Variants of a minibinder against a pyrin domain-containing protein

The target is a pyrin domain-containing protein from Protacanthopterygii.

Target sequence: MGISSDELLAILDELGAAEVKRFQWYLNKGVLEGFPSIPKGRLEDKDRTDIVDTMVQAYNLDGAVTITVEILKKMNQNSLAGKLQENL

Starting binder sequence: DYYYSLLIYYYNSGPNGPRQFYNTYLASLSLYDDSEDSLRLVGRNIRLLRRFYRRLSRLPSSRRVRRFKRAARRALVVYRRLYRRIRRRLAQ

Predicted structure:
């Protein structure tokens, strides 16, 4: 049981373009010490699918879900964060 | 909240927490190339791993704490090696 990459993508699809750029900024800046920051070269000019693939490559699926929840909370997207957490 | 969030993530990951922590740092090695941005991020990870290790050292000793300290130390060895390699290549 668990969150699939498709479910993670569905959450990111609810973000507008400006919000996706902010999400990418958090991925580069780093929000949790256990999650190494992602270089800008892996994030710039990438779509939501690429962002999910990169997070899963970097953190595996469980880690990608965890970092996404934390970033969404930082962005005051608590409803989306809650949606993702309830599927855990 | 920074301390609390990190420990809760790895603590609540169950018995695999320290292994997941280390494996995440190993998987992330593939993200870095021989660029200034990568050098900066690898350096940041080294500083964060050292801080994490120090914070763990302030907690009561337990098998879980000791395993996280070992994981952090192992990650530091790998990241310091990568840092020196990137720096050397950028100087060429």

All structures and outcomes described here are computed predictions, and none comes from an experiment.

The first variant, S13K in helix 1 of the binder, is predicted to be tolerated, and the starting sequence remains the working design. Ser13 has no lasting contact with the target, whereas the longer, positively charged lysine forms a salt bridge with target Asp62. Polar contacts also shift around target Glu33 and Gly34. The new charge pair may earn little because water competes for exposed charges.

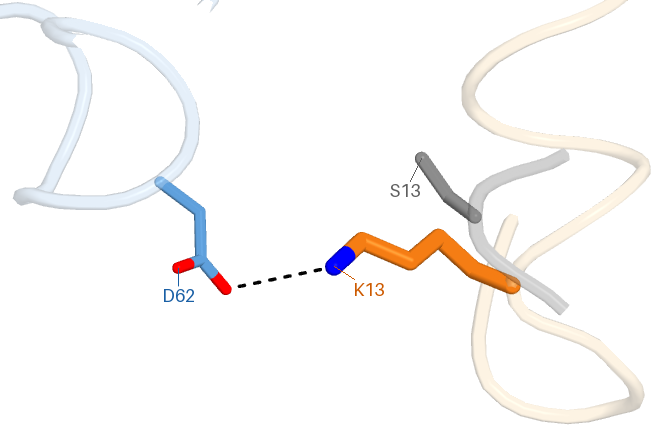
S13K beside target Asp62, with the old side chain in gray, the new one in orange and the target in blue. Here and below, any dashes link polar atoms that lie close in one sampled model; the text follows the consensus of the predictions, so the two can differ.

With L48F in helix 3, predicted affinity rises, and this variant becomes the working design. Leu48 rests against target Glu33, while phenylalanine covers Gly34 as well. Glycine leaves the backbone of this target loop exposed, so a broad, flat ring plausibly suits it. Elsewhere, binder Asp37 gains a hydrogen bond to target Asn28, although helix 1 gives up some contact.

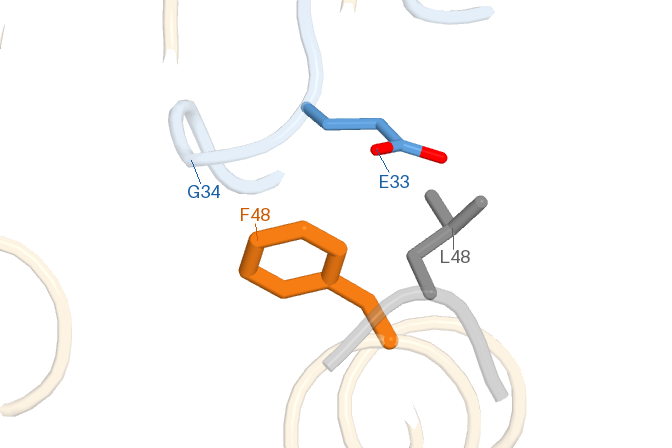
L48F with target Glu33 and Gly34.

Combining Y2L in helix 1 with S38Y and L41Y in helix 3 is predicted to be severely damaging. In the working design, Tyr2 lies against target Leu32, Ser38 grazes target Pro39, and Leu41 covers the target loop from Ser37 to Pro39. The variant cannot be placed reliably on the target. The added tyrosines may crowd that loop, but no single mutation can be blamed.

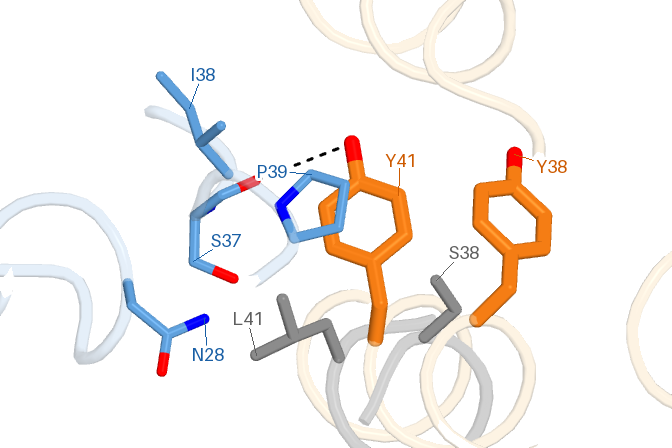
L41Y and S38Y with target Asn28, Ser37, Ile38 and Pro39.

The variant carrying Y3V, L31E and Y32N is expected to be a much weaker binder. Beforehand, Tyr3 in helix 1 touches target Glu33, and Leu31 in helix 2 meets target Pro39 and Arg42. Tyr32, in the following loop, leans on Pro39 and hydrogen bonds to the backbone of target Ser37. Afterward, no dependable binding arrangement emerges. Lost nonpolar cover over Pro39 is a possible cause, though the mutations are not separated here.

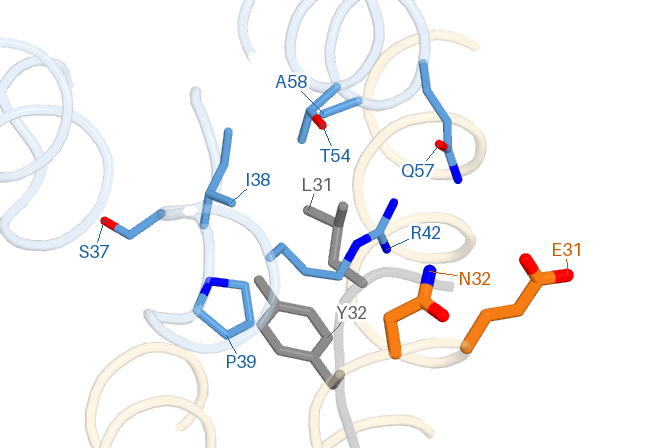
L31E and Y32N, with the variant laid onto the working design's pose, near target Ser37, Ile38, Pro39 and Arg42.

R44Q in helix 3 leaves predicted affinity about level and is not carried forward. Arg44 hydrogen bonds to target Ser37 and to the backbone of target Asn28 and Lys29, while the shorter glutamine holds no consistent contact. Binder Tyr10 regains a hydrogen bond to the backbone of target Gly34. Either that compensates, or the arginine's bonds contribute less than their appearance suggests.

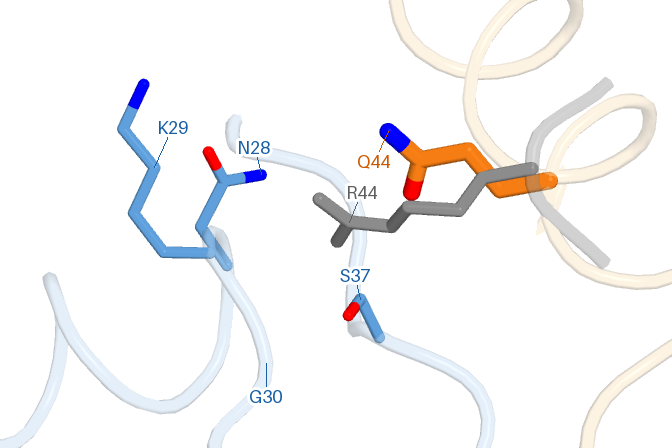
R44Q with target Asn28, Lys29, Gly30 and Ser37.

For D37I, also in helix 3, the predicted effect is strongly negative. Asp37 hydrogen bonds to target Asn28 and the backbone of target Lys40, and also sits against that lysine. With isoleucine, the binder's placement becomes uncertain. A hydrocarbon side chain cannot accept hydrogen bonds, so it probably leaves these polar target groups without a partner.

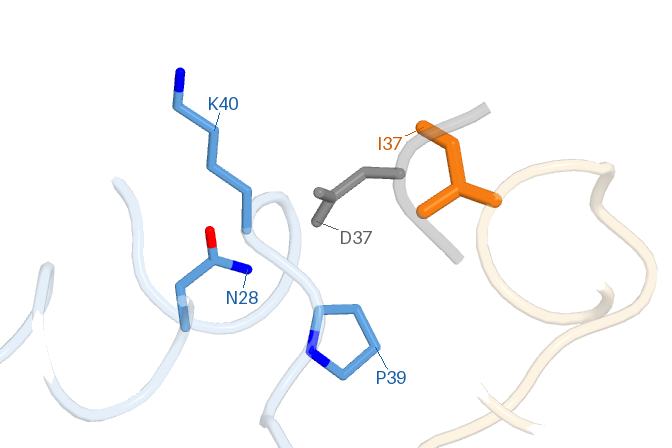
D37I with target Asn28, Pro39 and Lys40.

L31K in helix 2 is predicted to weaken binding greatly. Leu31 nestles against target Pro39 and Arg42, and the lysine variant yields no trustworthy complex in which to compare contacts. The site likely favors a compact nonpolar side chain, since a charged group is costly to shield from water. Repulsion from Arg42 could add to that cost.

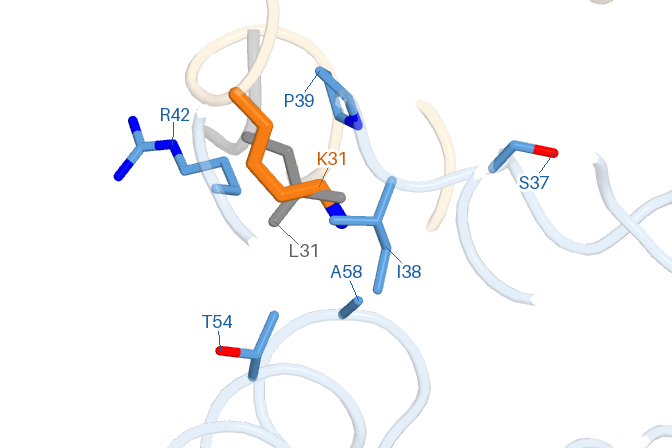
L31K among target Ile38, Pro39, Arg42 and Ala58.

A27N in helix 2 is predicted to be highly advantageous and joins L48F in the working design. Ala27 only brushes target Gln57 and Ala58, whereas asparagine settles against Ala58. Neighboring binder Ser28 loses its hydrogen bond to the Ala58 backbone. A slightly larger polar side chain may fit this part of the target helix more closely, but the contacts do not explain the size of the gain.

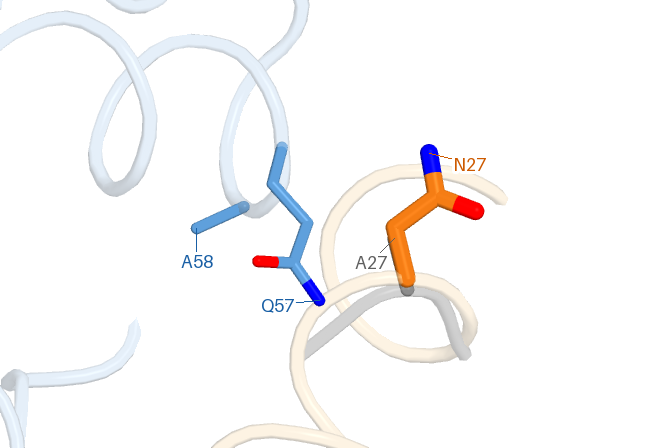
A27N with target Gln57 and Ala58.

Predicted affinity falls steeply with D37W in helix 3. The mutation removes the carboxylate that bonds to target Asn28 and the Lys40 backbone, and the modelled binder has no well-defined position. Tryptophan offers far more surface than isoleucine yet also fares badly, which suggests that the site needs a small hydrogen bond acceptor more than it needs bulk.

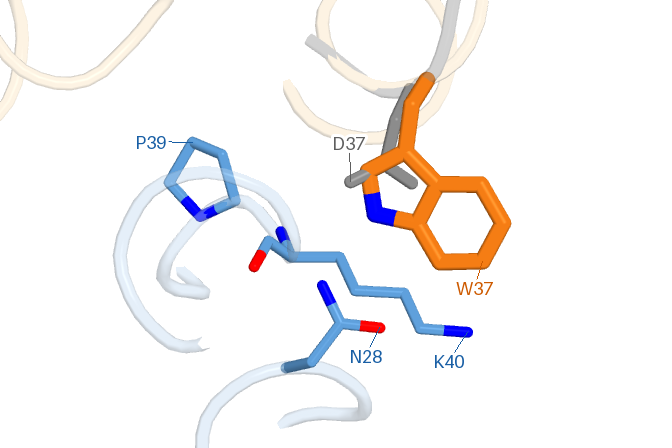
D37W with target Asn28, Pro39 and Lys40.

The predicted effect of T24I in helix 2 is neutral, so the working design keeps threonine. Thr24 touches target Pro36 and Tyr59. Isoleucine, similarly branched but nonpolar, preserves those contacts and reaches target Phe35, while binder Asn27 slips away from target Ala58. The gain and the loss may simply cancel.

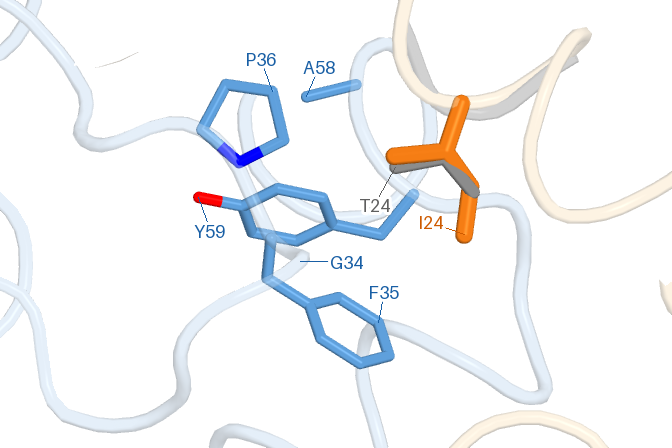
T24I with target Phe35, Pro36, Ala58 and Tyr59.

Together, F21Y and N27Q in helix 2 and R44W in helix 3 are predicted to be very damaging. Binder residue 21 skims target Gly34 with either ring. Gln27 trades contact with target Ala58 for a hydrogen bond to the backbone of target Gln57, and Trp44 replaces none of the arginine's bonds. Binder Phe48 also leaves Gly34, although helix 1 gains contacts nearby. Since losing the Arg44 bonds is tolerated in R44Q, suspicion falls on the length of Gln27 or the bulk of Trp44, but neither is isolated.

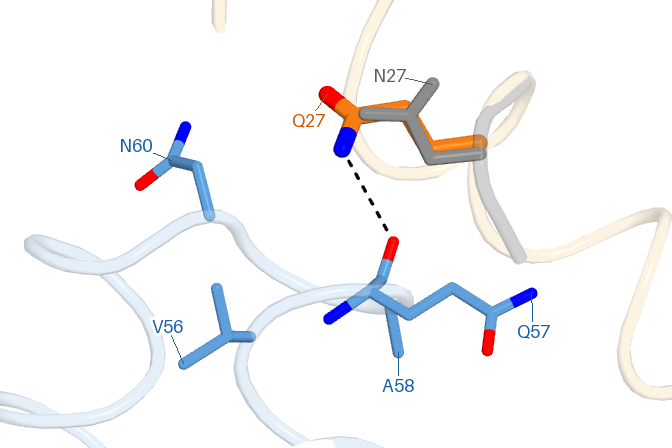
N27Q with target Val56, Gln57, Ala58 and Asn60.

F48G in helix 3 is expected to give a far weaker binder. The ring that spans target Glu33 and Gly34 is gone, and glycine scarcely reaches Glu33. Binder Tyr3 and Leu6 pick up contact with that glutamate without making up the loss. The order of phenylalanine, leucine and then glycine suggests that covering this loop matters, and glycine may also destabilize the binder's helix.

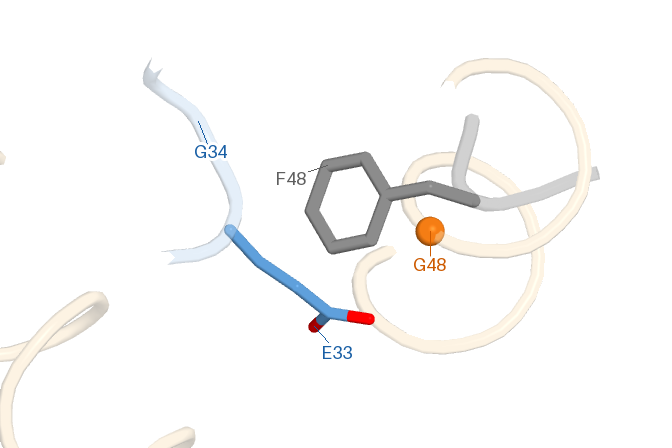
F48G with target Glu33 and Gly34.

I8T in helix 1 is predicted to be tolerated, without being adopted. Ile8 lies along target Glu33 and Gly34, while the smaller threonine has no persistent contact and binder Leu6 comes against Glu33. Position 8 thus appears to matter much less than position 48, even though it meets the same target residues.

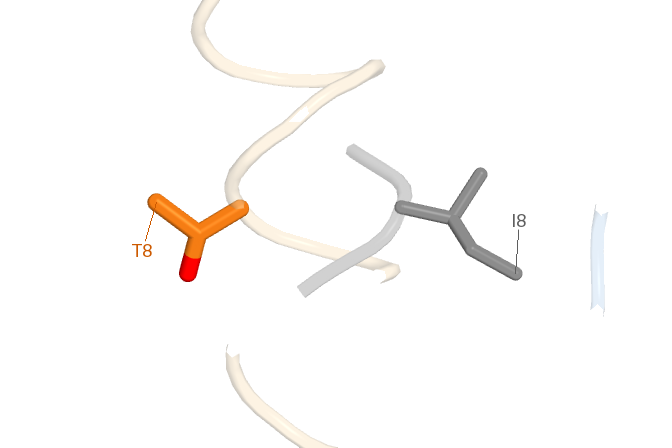
I8T, with the unmutated binder laid onto the variant's pose and no target residue near enough to draw.

With L31R in helix 2, predicted affinity falls sharply. Leu31 contacts target Ile38, Pro39 and Arg42, and its backbone hydrogen bonds to Arg42. Arginine still meets Pro39 and Arg42 and adds target Ala58, but loses Ile38 and the backbone bond. Nearby, binder Asn27 leaves Ala58, and binder Ser30 and Tyr32 lose their hydrogen bonds to target Gln57 and Ser37. As with lysine, a long charged side chain seems to unsettle the whole patch.

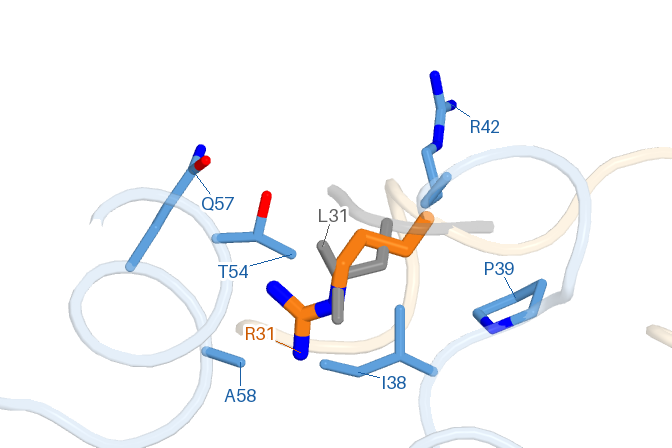
L31R among target Ile38, Pro39, Arg42, Gln57 and Ala58.

Y2P, S5K and S13K, all in helix 1, are together predicted to strengthen binding, and all enter the working design. Tyr2 has no stable contact at this stage, whereas proline rests on target Glu33. Ser5 only grazes Glu33, and Lys5 finds no regular partner. Lys13 forms the salt bridge to target Asp62 that serine cannot, while binder Arg51 loses its bridge to Glu33. Proline is often accommodated at the start of a helix and may help here. Still, the credit cannot be assigned, and S13K alone is neutral in the starting design.

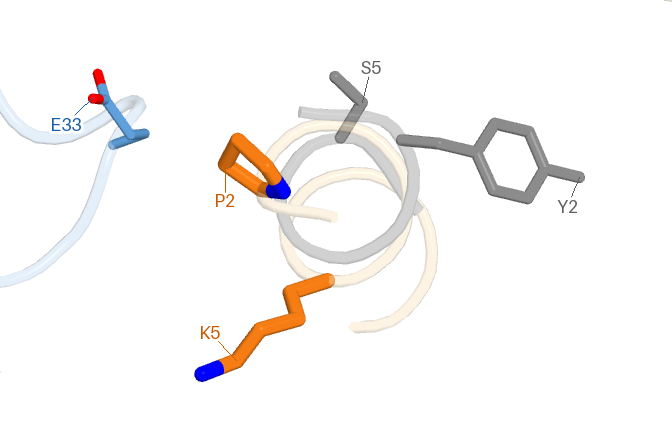
Y2P and S5K near target Glu33, with the unmutated binder laid onto the variant's pose.

N27M in helix 2 has a large negative predicted effect. Asn27 sits against target Ala58 while its backbone hydrogen bonds to target Gln57. Methionine gives these up and touches target Asn60 instead, and binder Ser28 recovers its bond to the Ala58 backbone. The longer nonpolar chain probably overshoots the spot that asparagine fills.

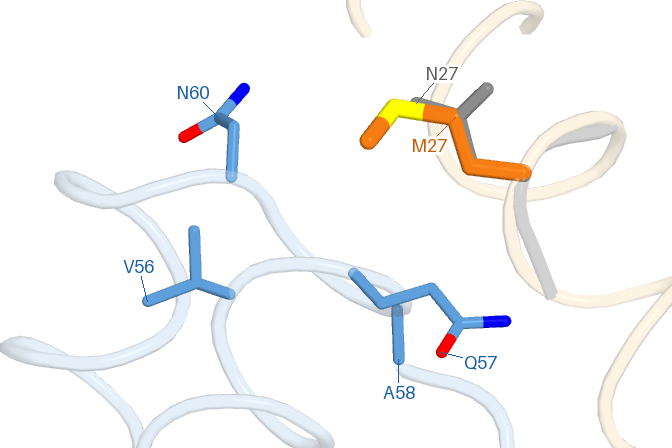
N27M with target Val56, Gln57, Ala58 and Asn60.

Y9F in helix 1 is predicted to weaken binding, so tyrosine stays. Tyr9 lies against target Phe35 and Thr66, and phenylalanine retains these while adding target Asp62 and Gly63. Binder Leu31 meanwhile shifts from target Ala58 toward Arg42. The contacts do not account for the decline, although the tyrosine hydroxyl may suit the partly polar surroundings.

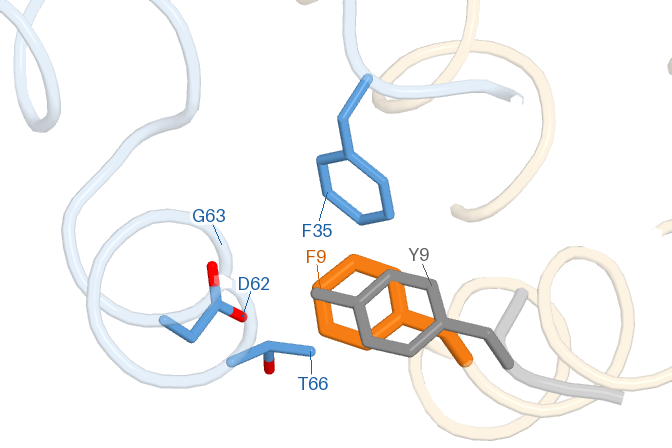
Y9F with target Phe35, Asp62, Gly63 and Thr66.

S38F in helix 3 is predicted to be highly damaging. Ser38 hardly reaches target Pro39, while phenylalanine presses against it. Despite some added contacts elsewhere, binder Asn27 loses its hold on target Gln57 and Ala58. The ring may act as a wedge, gaining local contact at the expense of the fit of helix 2.

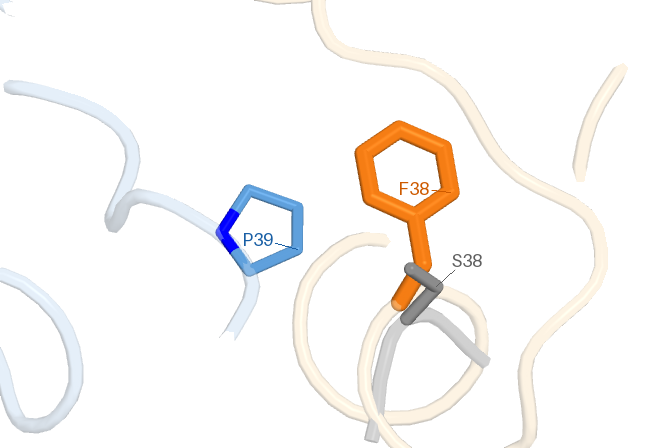
S38F with target Pro39.

The best design overall carries Y2P, S5K, S13K, A27N and L48F. It is expected to be a much stronger binder than the start, and its interface is modelled with confidence.

Final binder sequence: DPYYKLLIYYYNKGPNGPRQFYNTYLNSLSLYDDSEDSLRLVGRNIRFLRRFYRRLSRLPSSRRVRRFKRAARRALVVYRRLYRRIRRRLAQ

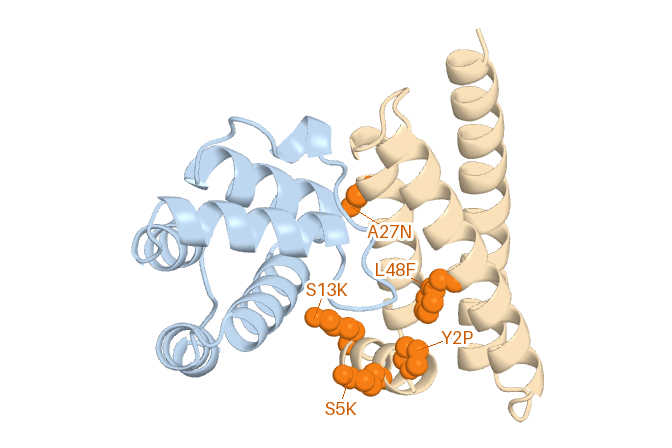
The whole final complex, with the target in pale blue, the binder in pale orange and side chains that differ from the start as orange spheres.

The predictions favor a binder that covers the target loop from Glu33 to Pro39 while staying close to target Gln57 and Ala58. The clearest preferences are a broad aromatic ring at binder position 48 over target Glu33 and Gly34, a nonpolar leucine at 31 against target Ile38 and Pro39, a short polar asparagine at 27 beside Ala58, and an aspartate at 37 to bond with target Asn28 and the Lys40 backbone. Tyrosine is preferred to phenylalanine at binder position 9. Binder Tyr32 and Leu41 also line the loop and seem worth keeping, though they are changed only in combinations. Pro2, Lys5 and Lys13 are favored as a set, while binder positions 8, 24 and 44 each accept a substitution with little predicted effect.

The predictions argue against charge at binder position 31, hydrophobic replacements at 37, large rings at 38, long side chains at 27 and removal of the side chain at 48. Extra contact is not enough on this target, and is best judged by whether the binder also keeps its fit around positions 27, 31, 37 and 48.